An aspartate in a loop, with an arginine on either side of it in the sequence, marks the binding site on the RTX toxin-activating lysine-acyltransferase from Roseobacteraceae. Around it lie helices of mixed hydrophobic and charged character and a strand available for backbone pairing. The binder is a 65-residue miniprotein that meets this surface with two helices and a tail containing a short strand. Every structure and every binding outcome described here is computed rather than measured.

Target sequence: MADELTEGASDKNGDAPSKQDLEHVGAIRERLRTAFGQVVLAMMVLPRYRHLSLAELQRVLLDPLVRDRVALAQTTEGQTPIDGAAGAVIWASVSEQVDAKIREQIRAGVFPLRLEPDDWTSGEINWLLDVIAPSQDMTRRVMANMKKLTKGGDLRIHPLVTGMIGADTLREMGAQSVSEAEAEK

Starting binder sequence: QELSIDEFITRELLAQLQAKRRRRAALGPEGAAEDEEREARARAEMEAGDADDENGPPIRLIQIV

In silico complex, binder last:
């Protein structure tokens, strides 16, 4: 597993990225910069994020972005979150050890969560950590879409998100999600 | 010593690309192909959104990487 790392980890000549890698990453970088800005603008109007330090912003948004654990929510093709109706979702896929870390931080009242960069993709346990949306209805619809990602498995949901929509709505969403999955096969 | 923001982001993205390649190499050719197909299917499902009109217009989740 680490043989390639041993050869090129500290040697630029032996481990230089290919031209194709640089072009591929360049395109992703442009998309990432746009998404980062759009989400930050949305975060600025949220009381829970209004006083975030830049170090916290890196941990909460940039780290999951580069690990493909942020998605933009859109209602029409081509629209961006800056246009008003869209939102964003942040999640992690974690090991049992990181799952325990998340649960401990929630119990201790730590917000935002303090995850290390590699924690975000450390395993198969899915945690929905935040939904950023302009309305409760949009939040509910984003959550419904996210539950589809956990076919056959559980989606663990941070109390921040469950608190946005109330217990009765969450129960209704759970039943609906099961029915939709069964109808699709 | 100091990196521009572009260089910092590029370094992070290259690290993720290389980590994915290492993981897939360890799976062997057939396992790597299955993993790639699974990833593509999951992304397409998120981007298609809720295909059921019963709950209103679909909400598409667009991944960045």
């Amino acid at each position: 597993m680490a043989d390639e790392l041993t050869e090129g980890a500290s040697d630029k000549n032996g481990d230089a990225p290919s031209k194709q890698d640089l072009e591929h990453v360049g395109a992703i970088r442009e998309r990432l910069r746009t998404a980062f800005g759009q989400v930050v603008l949305a975060m600025m109007v949220l009381p829970r994020y209004r006083h975030l330090s830049l170090a916290e912003l890196q941990r909460v948004l940039l780290d999951p972005l580069v690990r493909d654990r942020v998605a933009l929510a859109q209602t029409t093709e081509g629209q961006t979150p800056i246009d008003g109706a869209a939102g964003a979702v942040i999640w992690a896929s974690v090991s049992e050890q990181v799952d325990a870390k998340i649960r401990e931080q929630i119990r201790a009242g730590v917000f935002p969560l303090r995850l290390e960069p590699d924690d975000w993709t450390s395993g198969e346990i899915n945690w929905l950590l935040d939904v950023i949306a302009p309305s409760q209805d949009m939040t509910r619809r984003v959550m419904a879409n996210m539950k589809k990602l956990t076919k056959g498995g559980d989606l663990r949901i941070h109390p921040l998100v469950t608190g946005m929509i109330g217990a009765d709505t969450l129960r209704e969403m759970g039943a609906q999600s099961v029915s939709e999955a069964e109808a699709e096969k | 010593q100091e990196l521009s923001i572009d260089e910092f982001i590029t370094r992070e993205l290259l690290a993720q690309l290389q980590a994915k390649r290492r993981r897939r190499a360890a799976l062997g050719p057939e396992g790597a192909a299955e993993d790639e197909e699974r990833e593509a299917r999951a992304r397409a499902e998120m981007e298609a959104g809720d295909a059921d009109d019963e709950n209103g217009p679909p909400i598409r989740l667009i991944q960045i990487v």

In the starting model, the binder's first helix lies across target V25, R29 and V66, and its second passes target D68 and L149. Its strand pairs with target L72 and Q74. Each mutant carries two swaps in the binder and is compared with the incumbent, the best design so far.

The first mutant, I9→Q with M46→L, is predicted to be damaging. In the first helix, glutamine keeps the isoleucine's contact with target R29 but trades target L32 for V66. In the second, leucine leaves target W91 and settles against K148 and L149. The salt bridge from binder R43 to target D68 also disappears. Poorer hydrophobic fit is a plausible cause, though neither swap can be blamed alone.

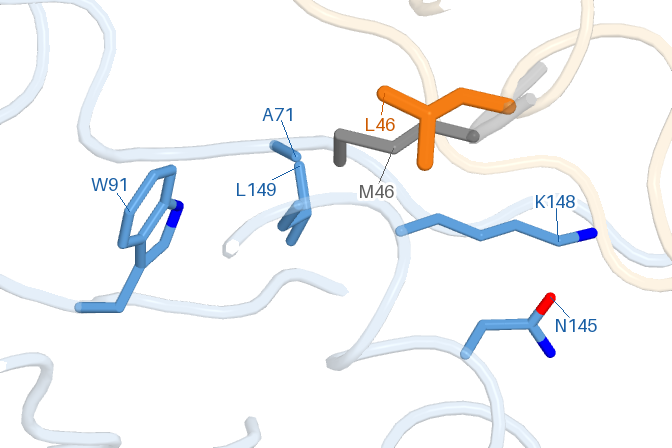
M46→L near target W91, K148 and L149, with the old side chain in gray, the new one in orange and target residues in blue. Only one of the repeated predictions is pictured each time, with dashes for its possible hydrogen bonds; the discussion ignores those that don't recur across predictions.

With P57→L and Q63→W, both in the tail, predicted affinity falls. Leucine adds contact with target T75 and E77. Tryptophan rests against target D68 and W91, as the glutamine does, but gives up that residue's hydrogen bonds to target R31 and D68. The ring may be too bulky for this polar corner, although removing the proline could also matter.

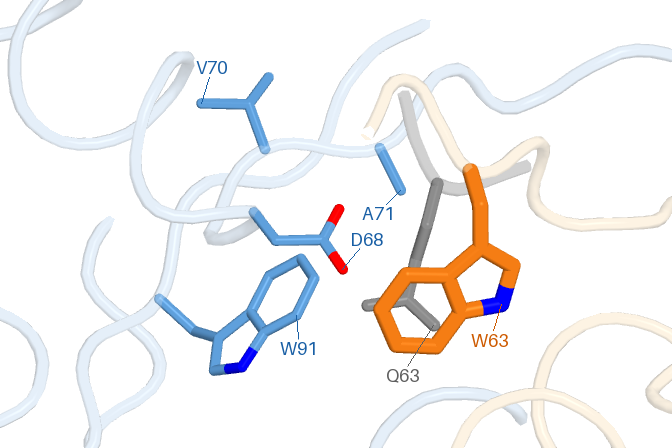
Q63→W beside target D68, V70, A71 and W91.

Combining Q16→I with R22→M makes the modelled interaction weaker. Isoleucine, in the first helix, touches target V66 as well as R67, while binder E12 loses its own contact with V66. Binder position 22 has no lasting partner on the target before or after. These small changes do not readily explain the decline.

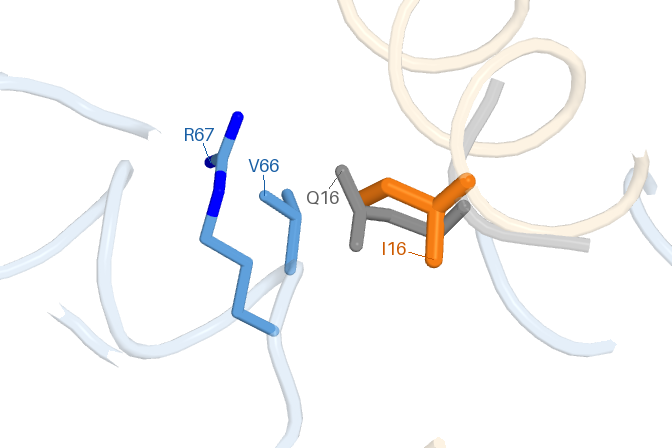
Q16→I beside target V66 and R67.

The pair Q16→N and I59→V is predicted to be tolerated, and the starting design remains the incumbent. Asparagine exchanges contact with target R67 for a hydrogen bond to the backbone of target V66. In the tail, valine preserves the isoleucine's fit against target M138 and R141 and its backbone hydrogen bond to N145, suggesting that the smaller branched side chain suffices.

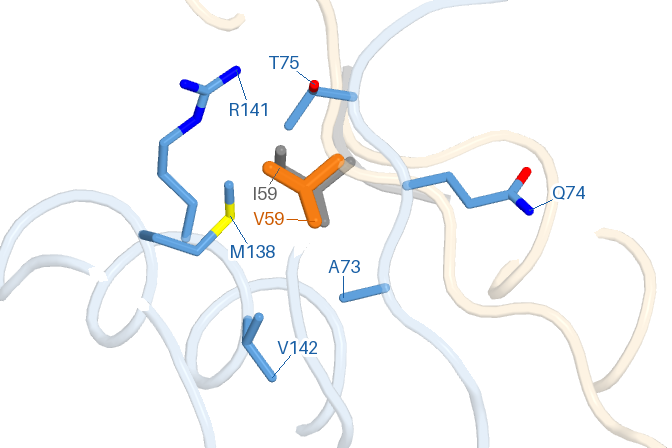
I59→V among target T75, M138, R141 and V142.

For Q16→E with M46→D, predicted affinity falls sharply. Glutamate forms a salt bridge with target R67, but also sits near the like charge of target D118. Aspartate abandons the methionine's contacts with target W91 and L149, and binder L61 loses touch with target V89 and M146. A short, charged side chain probably suits this hydrophobic patch poorly, though the two swaps' effects cannot be separated.

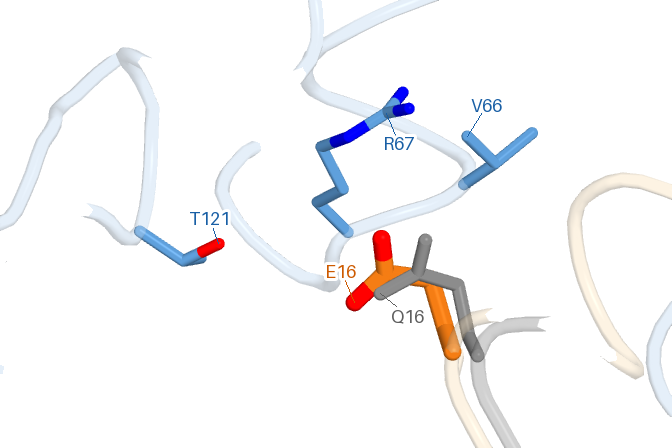
Q16→E with target V66, R67 and T121.

E45→L together with R60→H leaves the modelled interaction about as strong as before, and neither is kept. Binder position 45, in the second helix, only grazes the target in either form. Histidine maintains the strand's pairing with target Q74, a bond between backbones that needs no particular side chain. A new salt bridge from binder D50 to target R141 brings no evident net gain.

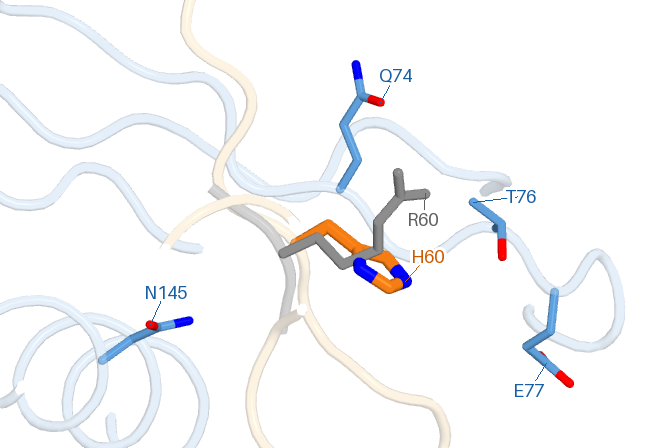
R60→H near target Q74, T76, E77 and N145.

The mutant carrying I62→F and Q63→P is expected to bind about as well as the incumbent, which stays. Phenylalanine retains the backbone pairing with target L72 and lies against Q74. Proline forfeits the glutamine's hydrogen bonds to target R31 and D68. Unless phenylalanine compensates, those bonds seem dispensable, so their loss alone is unlikely to explain the earlier tryptophan mutant.

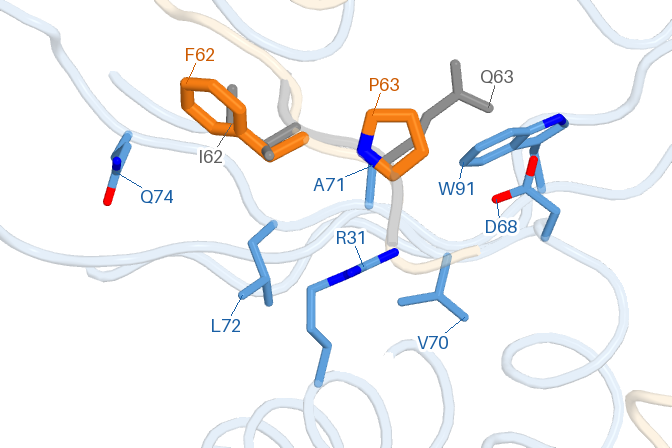
I62→F and Q63→P with target R31, D68, L72, Q74 and W91.

T10→N with L13→D is predicted to be severely damaging. The mutant cannot be placed reliably on the target, so only the old contacts are informative. In the incumbent's first helix, T10 hydrogen-bonds to target R29, and L13 nestles among target V25, I28, R29 and V66. Burying a carboxylate in that largely nonpolar setting would be costly, which may account for much of the loss.

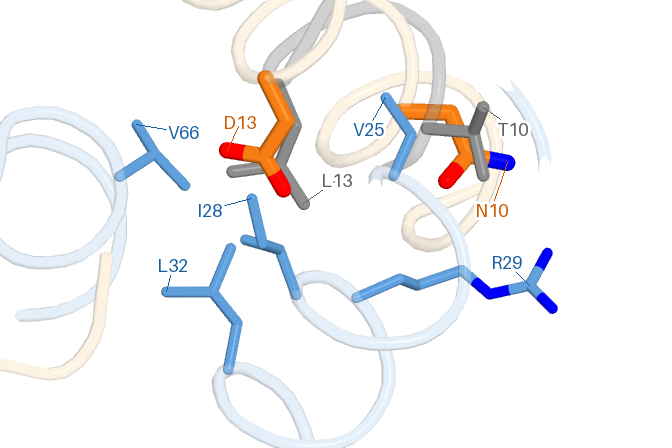
L13→D and T10→N with target V25, I28, R29, L32 and V66.

When L13→F is paired with D50→Y, the modelled interaction gets much weaker. Phenylalanine keeps target V25 and I28 but reaches H24 in place of R29 and V66, and binder L17 loses contact with target D21. Tyrosine, in the loop after the second helix, comes to rest on target N145. The leucine's site may select for shape as well as hydrophobicity, although removing an acid near the target's basic residues could contribute.

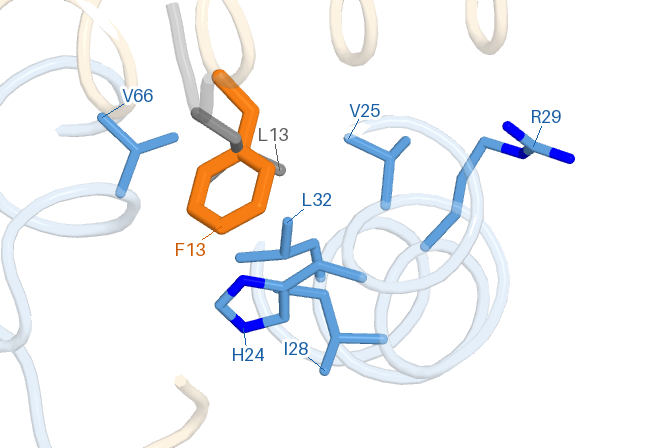
L13→F among target H24, V25, I28, R29 and V66.

The swaps I59→F and L61→D give what is expected to be a far weaker binder. No dependable bound arrangement emerges. In the incumbent, L61 projects from the strand into a pocket formed by target A73, V89, V142, N145 and M146, while binder I59 covers target M138 nearby. Aspartate would have to shed water to enter that pocket, and phenylalanine might add crowding.

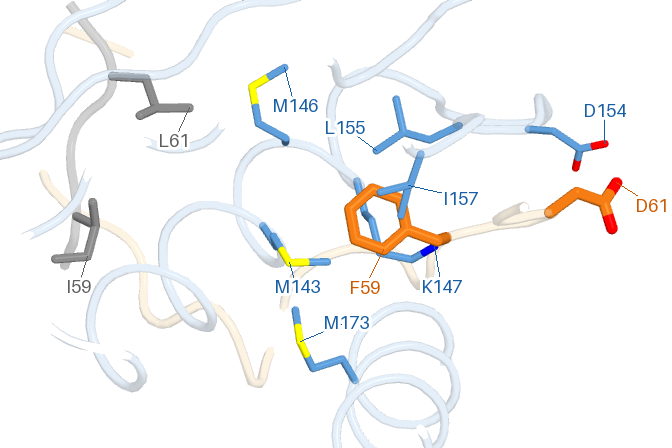
I59→F and L61→D laid onto the earlier design's pose, with target M143, M146, K147, L155 and I157.

Predicted affinity falls with Q18→R and L61→M. Arginine, in the first helix, gains a hydrogen bond to the backbone of target D15. Methionine stays in the leucine's pocket, touching target A71 but no longer M146, while hydrogen bonds vanish between binder I59 and target N145 and between binder Q63 and the backbone of target D68. The longer, more flexible side chain may seat the tail less well.

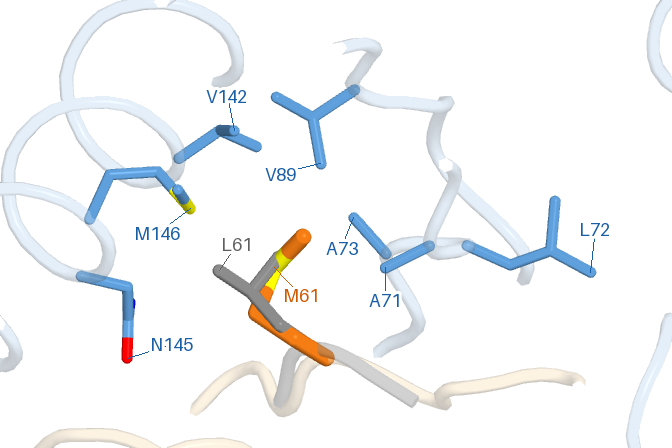
L61→M among target A71, A73, V89, V142, N145 and M146.

I59→V combined with Q63→R is predicted to be advantageous, and this mutant becomes the incumbent. Valine again preserves the isoleucine's contacts. Arginine forms a salt bridge with target D68 while keeping contact with W91 and a backbone hydrogen bond to R31. The gain comes despite the nearby positive charge of target R69 and the loss of backbone hydrogen bonds from binder I64 and V65 to target D68. Since the earlier valine mutant shows no change, arginine is the likelier contributor, though it is never tested alone.

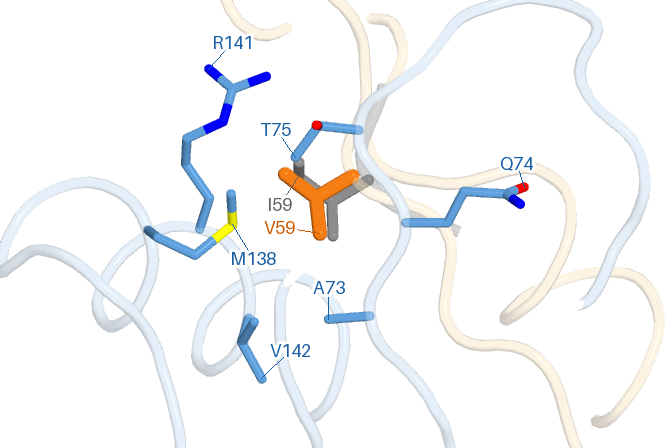
I59→V with target A73, Q74, M138, R141 and V142.

On this background, D6→S with Q16→F leaves predicted affinity about level and is not carried forward. Serine, early in the first helix, replaces a salt bridge to target R33 with a hydrogen bond to target R29. Phenylalanine spreads over target R67 and D68. Both positions appear able to exchange one surface contact for another.

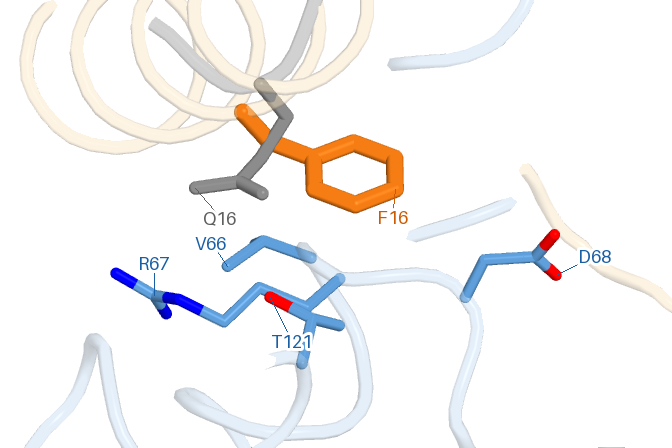
Q16→F near target V66, R67, D68 and T121.

With R41→E and A42→I, the modelled interaction gets stronger, and both swaps join the incumbent. Neither original residue in the second helix engages the target consistently. Isoleucine now reaches target L149 and K151, while glutamate only brushes K151. Binder N55 gains a backbone hydrogen bond to target R141, and binder M46 gives up its contacts with target W91 and L149. Isoleucine may take over part of the methionine's hydrophobic role, and the charge reversal may suit the nearby lysine, but their shares are unresolved.

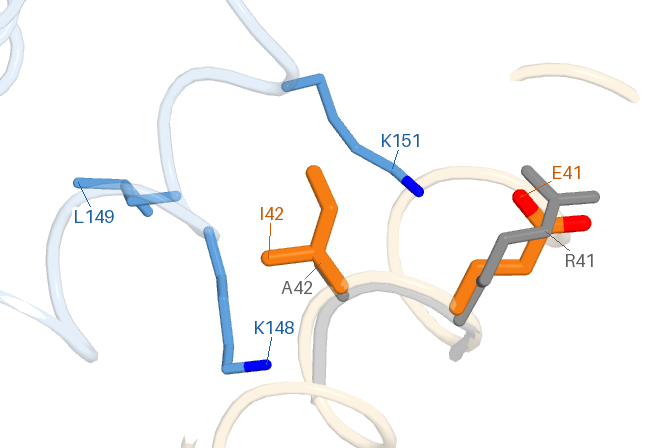
A42→I and R41→E beside target K148, L149 and K151.

T10→D with Q16→T is predicted to be tolerated, without displacing the incumbent. Aspartate turns the threonine's hydrogen bond to target R29 into a salt bridge and stays against target V25. The new threonine at binder position 16 leaves target R67 to bond with the backbone of V66. An exposed ion pair competes with water, which may be why it adds so little.

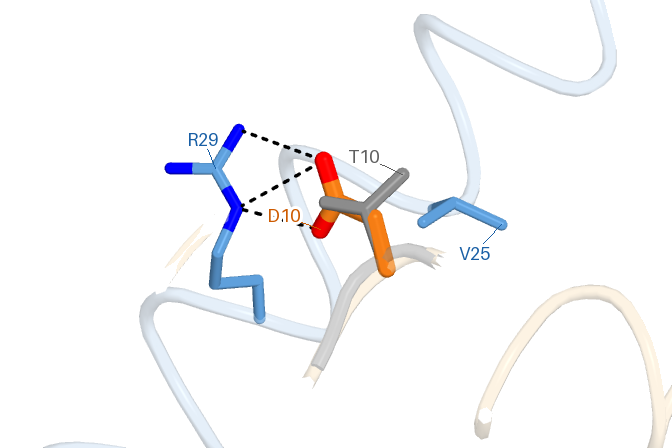
T10→D beside target V25 and R29.

Pairing T10→D with Q18→L produces no clear change in predicted affinity, so the incumbent stands. The salt bridge to target R29 recurs, and leucine merely skims target D15. Binder D6 also pairs with target R29, while links from binder G49 to target K148 and from binder D53 to target R140 are lost. Gains and losses may simply cancel.

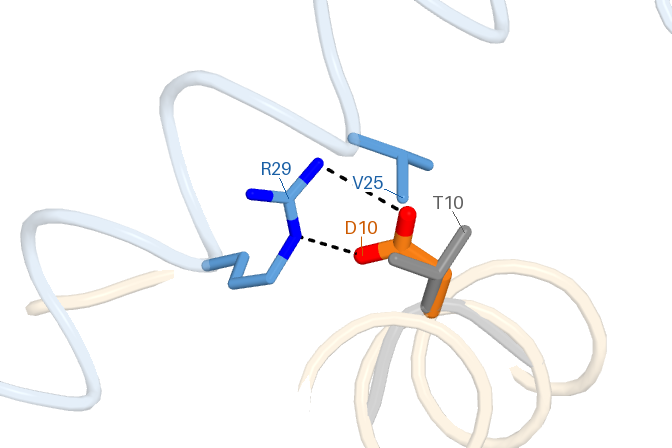
T10→D in this mutant, with target V25 and R29.

The best design overall carries R41→E, A42→I, I59→V and Q63→R. It is expected to be a far stronger binder than the starting design, and its interface is modelled with confidence.

Final binder sequence: QELSIDEFITRELLAQLQAKRRRRAALGPEGAAEDEEREAEIRAEMEAGDADDENGPPVRLIRIV

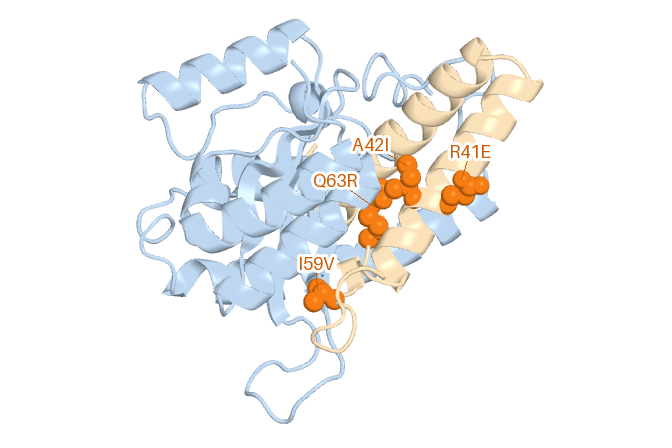
The whole final complex, with the target in pale blue, the binder in pale orange and the side chains that differ from the start as orange spheres.

For this target, the predictions favor a binder anchored by two leucines: L13 against target V25, I28 and V66, and L61 in the pocket lined by target A73, V89, V142 and M146. Binder positions 60 and 62 supply backbone pairing with target Q74 and L72 and accept other side chains. A branched hydrophobic residue, valine or isoleucine, suits binder position 59, and binder I64, never varied, covers target L32, A35 and L65. The preferred combinations put arginine at binder position 63, facing target D68 and W91, and isoleucine at 42 with glutamate at 41, near target L149 and K151.

With the caution that every swap comes paired with another, the predictions disfavor charge or altered shape at either leucine, tryptophan at binder position 63, and the tested replacements of binder I9 and M46, especially aspartate at 46. Added or exchanged contacts at binder positions 6, 10, 16 and 18 bring no predicted gain.